A nanobody against an archaeal glucosamine 6-phosphate synthetase

An aspartate just past the end of a helix, with other acidic residues nearby, marked this site on an archaeal glucosamine 6-phosphate synthetase. The binder was a nanobody. All structures and outcomes here were computed by comparing predicted complexes, not measured.

Target sequence: MKTLAITNTIGSTITRETDDGLFVKAGPEIGVAATKTFVSQVTTLVLFATHLAQTRETISPEVAADILANLQQLPSAVQTVLDKESRLKRLAAEYADSDAFFFIGRGSATPVALESALKLKEISYAHAEGFAAGELKHGPLALVTSETPVIAFLTAFSSQQDTRNSVKEVEARGAPVIGMVTEDNDALFCTHQIEIPALGRLEPLVANVATQLFAYHVADALGRPIDKPRNLAKSVTVE

Starting nanobody: EVQLVESGGGLVQAGGSLRLSCVASGIIIDGHRMAWYRQPPGNERDWVATIKDSRPIYADSVKGRFTVSRDNAKNTLYLQMNSLEPEDTATYYCWDRTRNIWGQGTLVTVSS

This is the structural model for those sequences.
């Protein structure tokens, strides 16, 4: 997508600062490189999307300012989630051999739920599917059991009530629920929770760091070749 | 009546060993995903180990010291606990995860 190459000087400045100061405590060296690349790519895409929305007059200057302020906090928010690696590793080992994994989210969290499921499938070869929270009733709910953990994006900016209702439904079917929750009591029925720093519209993207660590540790617990996932070209850019 | 009954708990000195059993009745556990959990006094229930068929997975805190196994002919799940530490003091629960059925637990106390 060539639009990433159009990003302005502001994006380059923020990216440079995050590349210089961000360190990862997570597992293999791939985690370190992927985190720096993730922060840089998210920063570039958010700046581009914000610029486009301002040009099209679909957001206010106040909304744009909030997004930019949150973007400056992104490296710190990512580091906060990376510091939870021991918790994520334990949860991943606990559920590693499950029959299937479901990821649910609403609004802006839906694409992140889909991406998280694809990453887990890609590196662990587990059955993993992502859904919009309201779509569970269209068939997938029948597959939910105690053998199918559900990862729920309970970030504050999305429509939380639909996601909470879906969590109640899957919990009633005996599924373990791992909630990616922004602070203060969004995890009413979660079996486990991972706290995501408050970051407004960017919260699902920060939660994606947690689900990538989870997927990595599921693959590790299953003995998968983490450095070179099957059916993938080399994923590390040599520069 | 479907139930899981744990046994083999008790008082043991640090460094000692115990073998827990979980006998299933009213169901056949062959092919099921079975697990051991433990709840230390005043704390949340913690995962210990899972086994499906003959492939076990262990929590880091017990890896190398505990062994989960099953005897399908006896419809029984086992947990062999070696090199016990005071931190292993807990009520141990058997879980048939496939059927979502829990046992009532057996208390293990490890004294220093």

Numbering runs sequentially along each chain, not by an antibody scheme. The aspartate was target D97, which faced binder R33 and I57. From the framework, binder Y37 and W47 lay against target E94, while binder D46 and D60 paired with target R90 and K89. Each mutant was built on and compared with the best design so far, called the template.

1. G31N changed a CDR1 glycine with no steady target contact. Following this substitution, the nanobody was predicted to bind more strongly, and the mutant became the template. N31 made no steady contact either, though binder I57 now reached target A93 and binder R33 stopped packing on target D97. Any benefit was probably indirect, perhaps through loop shape.

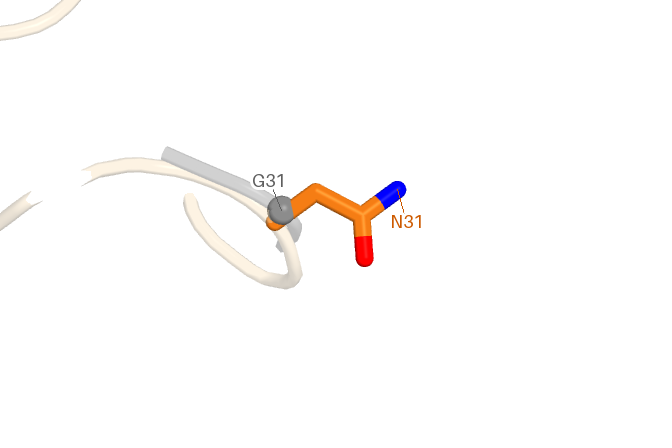
G31N, with no target residue near enough to draw; close-ups show old side chains in gray, new ones in orange and target residues in blue. Each close-up shows one of several predicted models, with close polar atoms joined by dashes; the text follows the consensus of the predictions, so the two can differ.

2. R33T and I57T replaced a CDR1 arginine that bonded to target D97's backbone and formed salt bridges with D99 and E147, and a CDR2 isoleucine resting on target A93. With these substitutions, the modelled association deteriorated. The pose shifted, T33 only hydrogen-bonded to target E147, and T57 had no steady contact. Lost charge, lost packing or both could have been responsible.

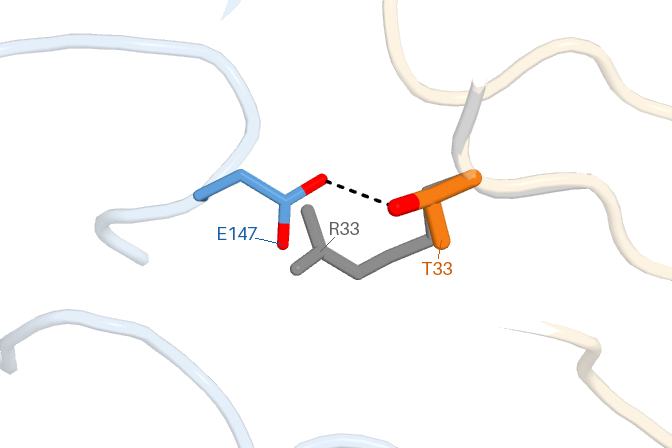
R33T near target E147, with the old binder laid onto the new pose.

3. T50G and N100D altered a CDR2 threonine that grazed target E94 and a CDR3 asparagine lying against target S146. The model said the pair greatly weakened the interface. It could not place the mutant reliably. Added negative charge may have suited this acidic site poorly, or glycine may have loosened CDR2.

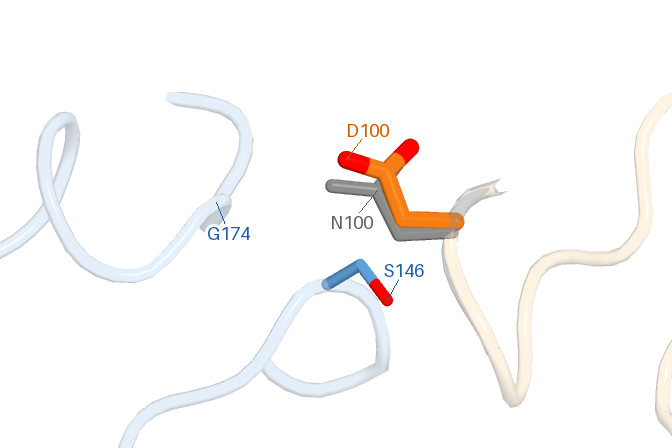
N100D laid onto the template's pose, beside target S146 and G174.

4. T50H changed only the threonine at the edge of target E94. For this mutant, predicted affinity fell sharply. Yet H50 packed against E94 and hydrogen-bonded to its backbone, so the contacts did not explain the result.

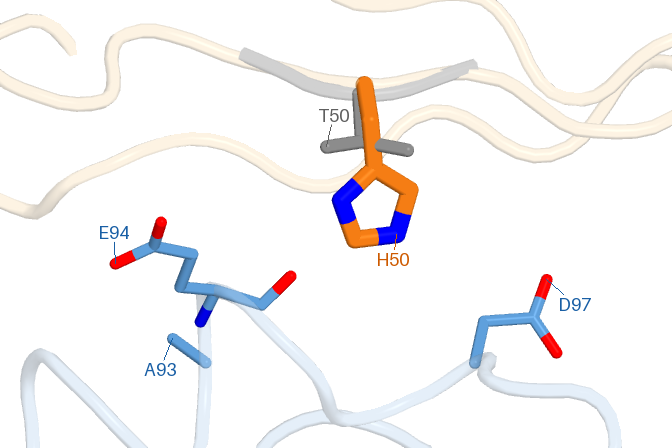
T50H with target A93, E94 and D97.

5. R55G and R97K replaced a CDR2 arginine with no steady contact and a CDR3 arginine that touched target Y95, S98, S146 and E147. We would have expected binding far weaker than the template's. No dependable pose emerged. Lysine kept the charge but not arginine's hydrogen-bonding geometry, and glycine could have made CDR2 more flexible; either might have mattered.

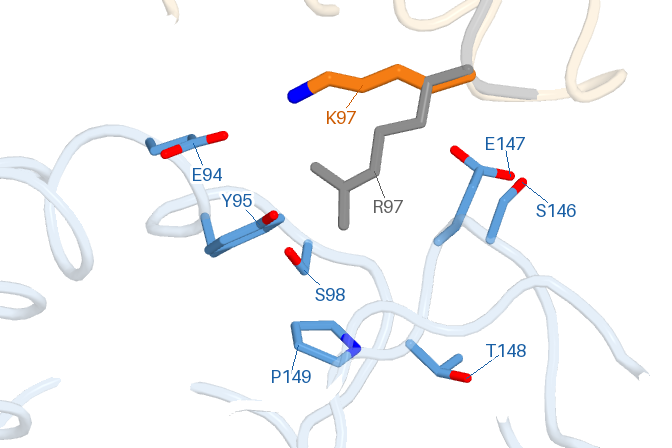
R97K laid onto the template's pose, near target Y95, S98, S146 and E147.

6. R33K and I57Y changed the arginine between target D99 and E147 and the isoleucine on target A93. Following these substitutions, the nanobody was predicted to bind much more weakly, and its placement was uncertain. Keeping the positive charge was not enough in this pairing, though tyrosine's bulk could equally have been the problem.

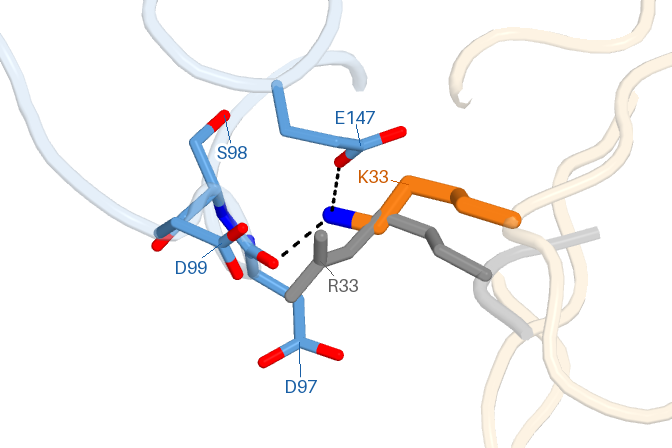
R33K with target D97, S98, D99 and E147.

7. R33P and R55D replaced the same salt-bridging arginine and the CDR2 arginine that lacked a steady partner. With both, the modelled association deteriorated badly, leaving no trustworthy pose. The binder had become more negative against an acidic surface, and proline may also have strained the backbone.

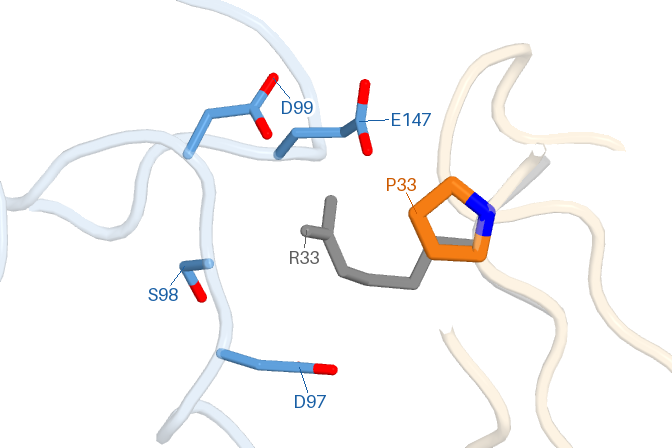
R33P laid onto the template's pose, near target D97, S98, D99 and E147.

8. D53G removed a CDR2 side chain that had no steady hold on the target. The model said this weakened the interface substantially. G53 made no contact either, and binder I57 slipped off target A93. That small change hardly explained the outcome, but the aspartate may have helped to shape the loop.

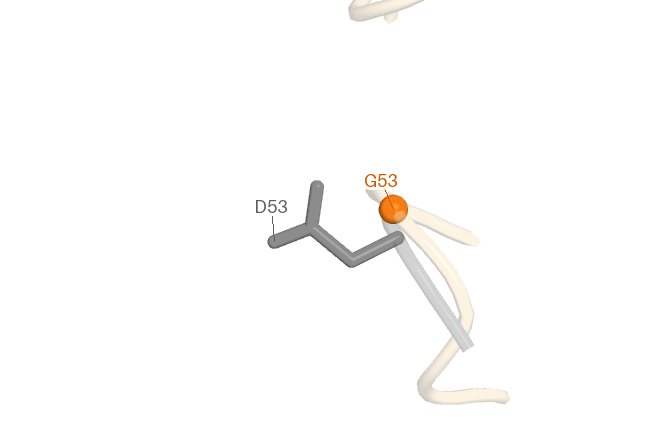
D53G, with no target residue near enough to draw.

9. T50N and N100R changed the residues skimming target E94 and resting on target S146. Predicted affinity rose, and this mutant became the template. N50 hydrogen-bonded to target D97 and the backbone of E94, while R100 still lay against S146. Binder K52 and R97 also engaged target D97, although R33 lost its bond to that residue's backbone and R97 left target Y95 and S98. The new bonds or the added positive charge could have helped.

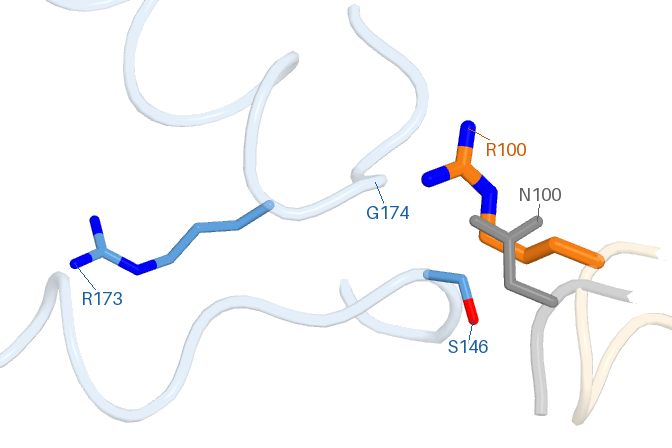
N100R with target S146, R173 and G174.

10. N50H and R97N replaced the asparagine bonded to target E94 and D97, and the arginine now paired with target D97 and E147. We would have expected binding on par with the template's, so the template stayed. H50 kept a bond to target D97, and N97 bonded to target S146 and E147. Binder R33 and K52 took over the arginine's salt bridges, perhaps compensating, while binder D46 lost target R90. Histidine at 50 seemed tolerable in this setting, unlike in mutant 4.

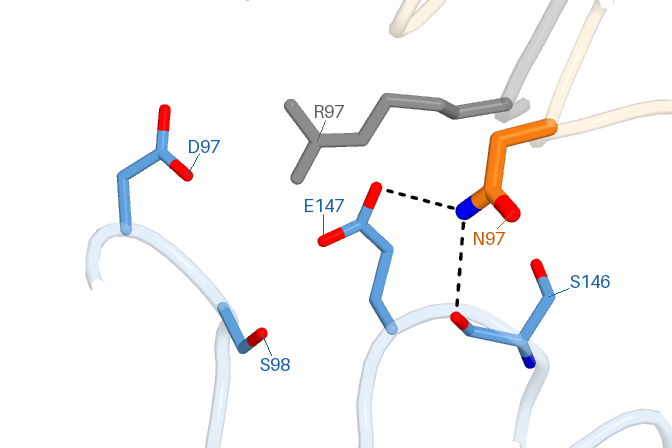
R97N with target D97, S98, S146 and E147.

11. I57R and R100N changed the isoleucine covering target A93 and D97 and the arginine against target S146. Following these substitutions, the nanobody was predicted to bind more weakly. R57 instead reached the backbone of target A221, and N100 stayed on S146. Binder N50 and K52 both let go of target D97, which may have been the cost, though it could not be pinned on either substitution.

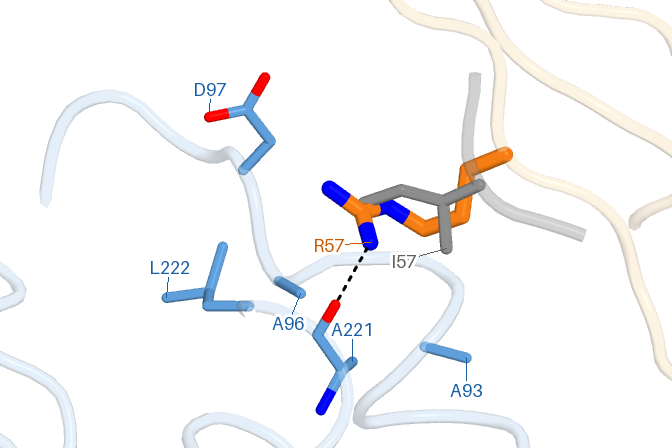
I57R with target A93, A96, D97, A221 and L222.

12. R97N and T98S changed the CDR3 arginine paired with target D97 and E147, and its neighbour, which by now had no steady contact. With this pair, the modelled association improved, and the mutant became the template. Binder N97 packed on target S146 and hydrogen-bonded to its backbone and to E147; binder S98 only brushed S146. Binder R33 traded target D99 for D97, and binder K52 gained E147. Shorter side chains may have let CDR3 settle closer, but neither substitution was tested alone.

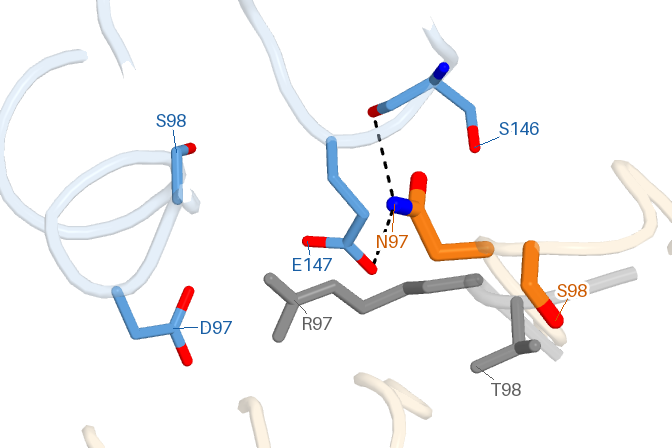
R97N and T98S with target D97, S98, S146 and E147.

13. N50G removed the side chain at the position bonded to target D97 and the backbone of E94. The model said this severely weakened the interface, and it found no convincing pose. As the only change, it suggested that N50 supplied important hydrogen bonds, steadied CDR2, or both.

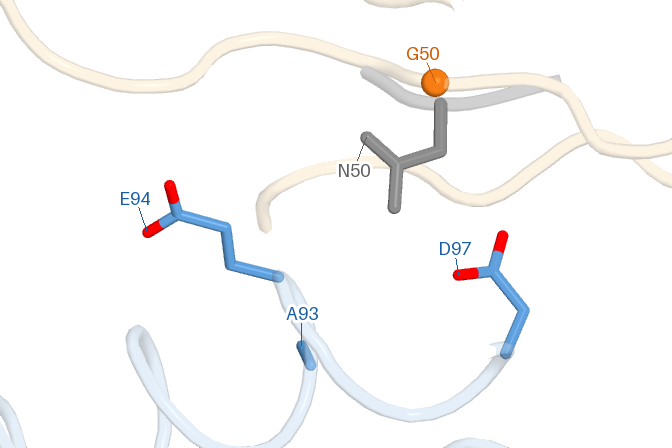
N50G laid onto the template's pose, near target A93, E94 and D97.

14. N50H and Y58F changed that same asparagine and a CDR2 tyrosine with no steady contact. Predicted affinity stayed about level, and the template was kept. H50 packed on target E94 and D97 and bonded to D97, while F58 made no steady contact. New packing on target E147 may have offset losses elsewhere, including the salt bridge from binder D46 to target R90.

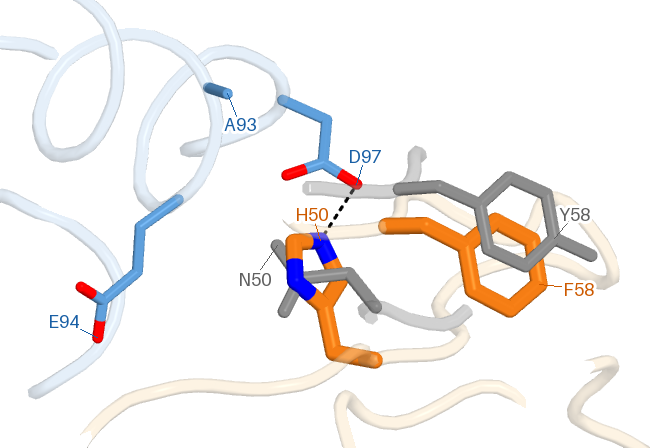
N50H and Y58F, with target A93, E94 and D97.

15. R55L replaced an arginine that, in this template, lay against target L222 and hydrogen-bonded to its backbone. We would have expected much weaker binding, and the substitution was dropped. L55 only grazed L222, and binder K52 lost its salt bridge to target E147. Leucine probably lacked the reach and polar tip needed at this helix end.

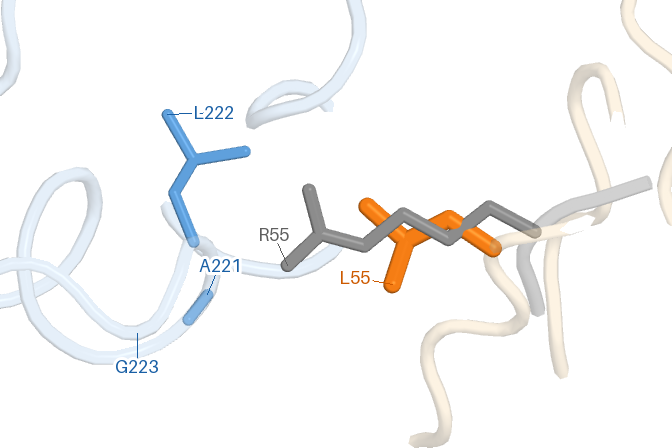
R55L with target A221, L222 and G223.

The best design overall was mutant 12, carrying G31N, T50N, R97N, T98S and N100R. Its interface was modelled with confidence, and it was predicted to bind far better than the starting nanobody.

Final nanobody: EVQLVESGGGLVQAGGSLRLSCVASGIIIDNHRMAWYRQPPGNERDWVANIKDSRPIYADSVKGRFTVSRDNAKNTLYLQMNSLEPEDTATYYCWDNSRRIWGQGTLVTVSS

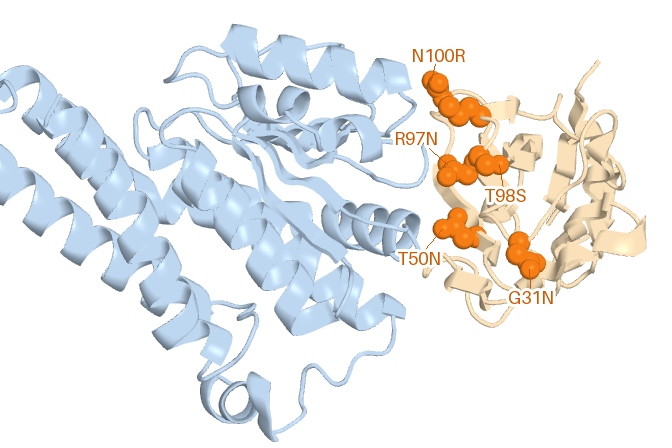
The final complex, with the target in pale blue, the binder in pale orange and the side chains that differ from the start as orange spheres.

For this target, the predictions favored positive and hydrogen-bonding side chains around its acidic D97, D99 and E147: binder R33 and K52 for salt bridges, and N50 for bonds to target D97 and E94, with histidine acceptable only in some settings. Against target S146 they favored binder N97 and R100, each introduced with a partner substitution. Binder R55 suited the backbone of target L222, and nonpolar I57 and W47 covered target A93. The framework contacts from binder Y37, D46 and D60 to target E94, R90 and K89 remained in the final design.

The predictions argued against glycine at binder positions 50 or 53 and leucine at 55. Less certainly, since these changes came only in pairs, they disfavored replacing R33 or I57, or adding acidic residues at binder positions 55 or 100.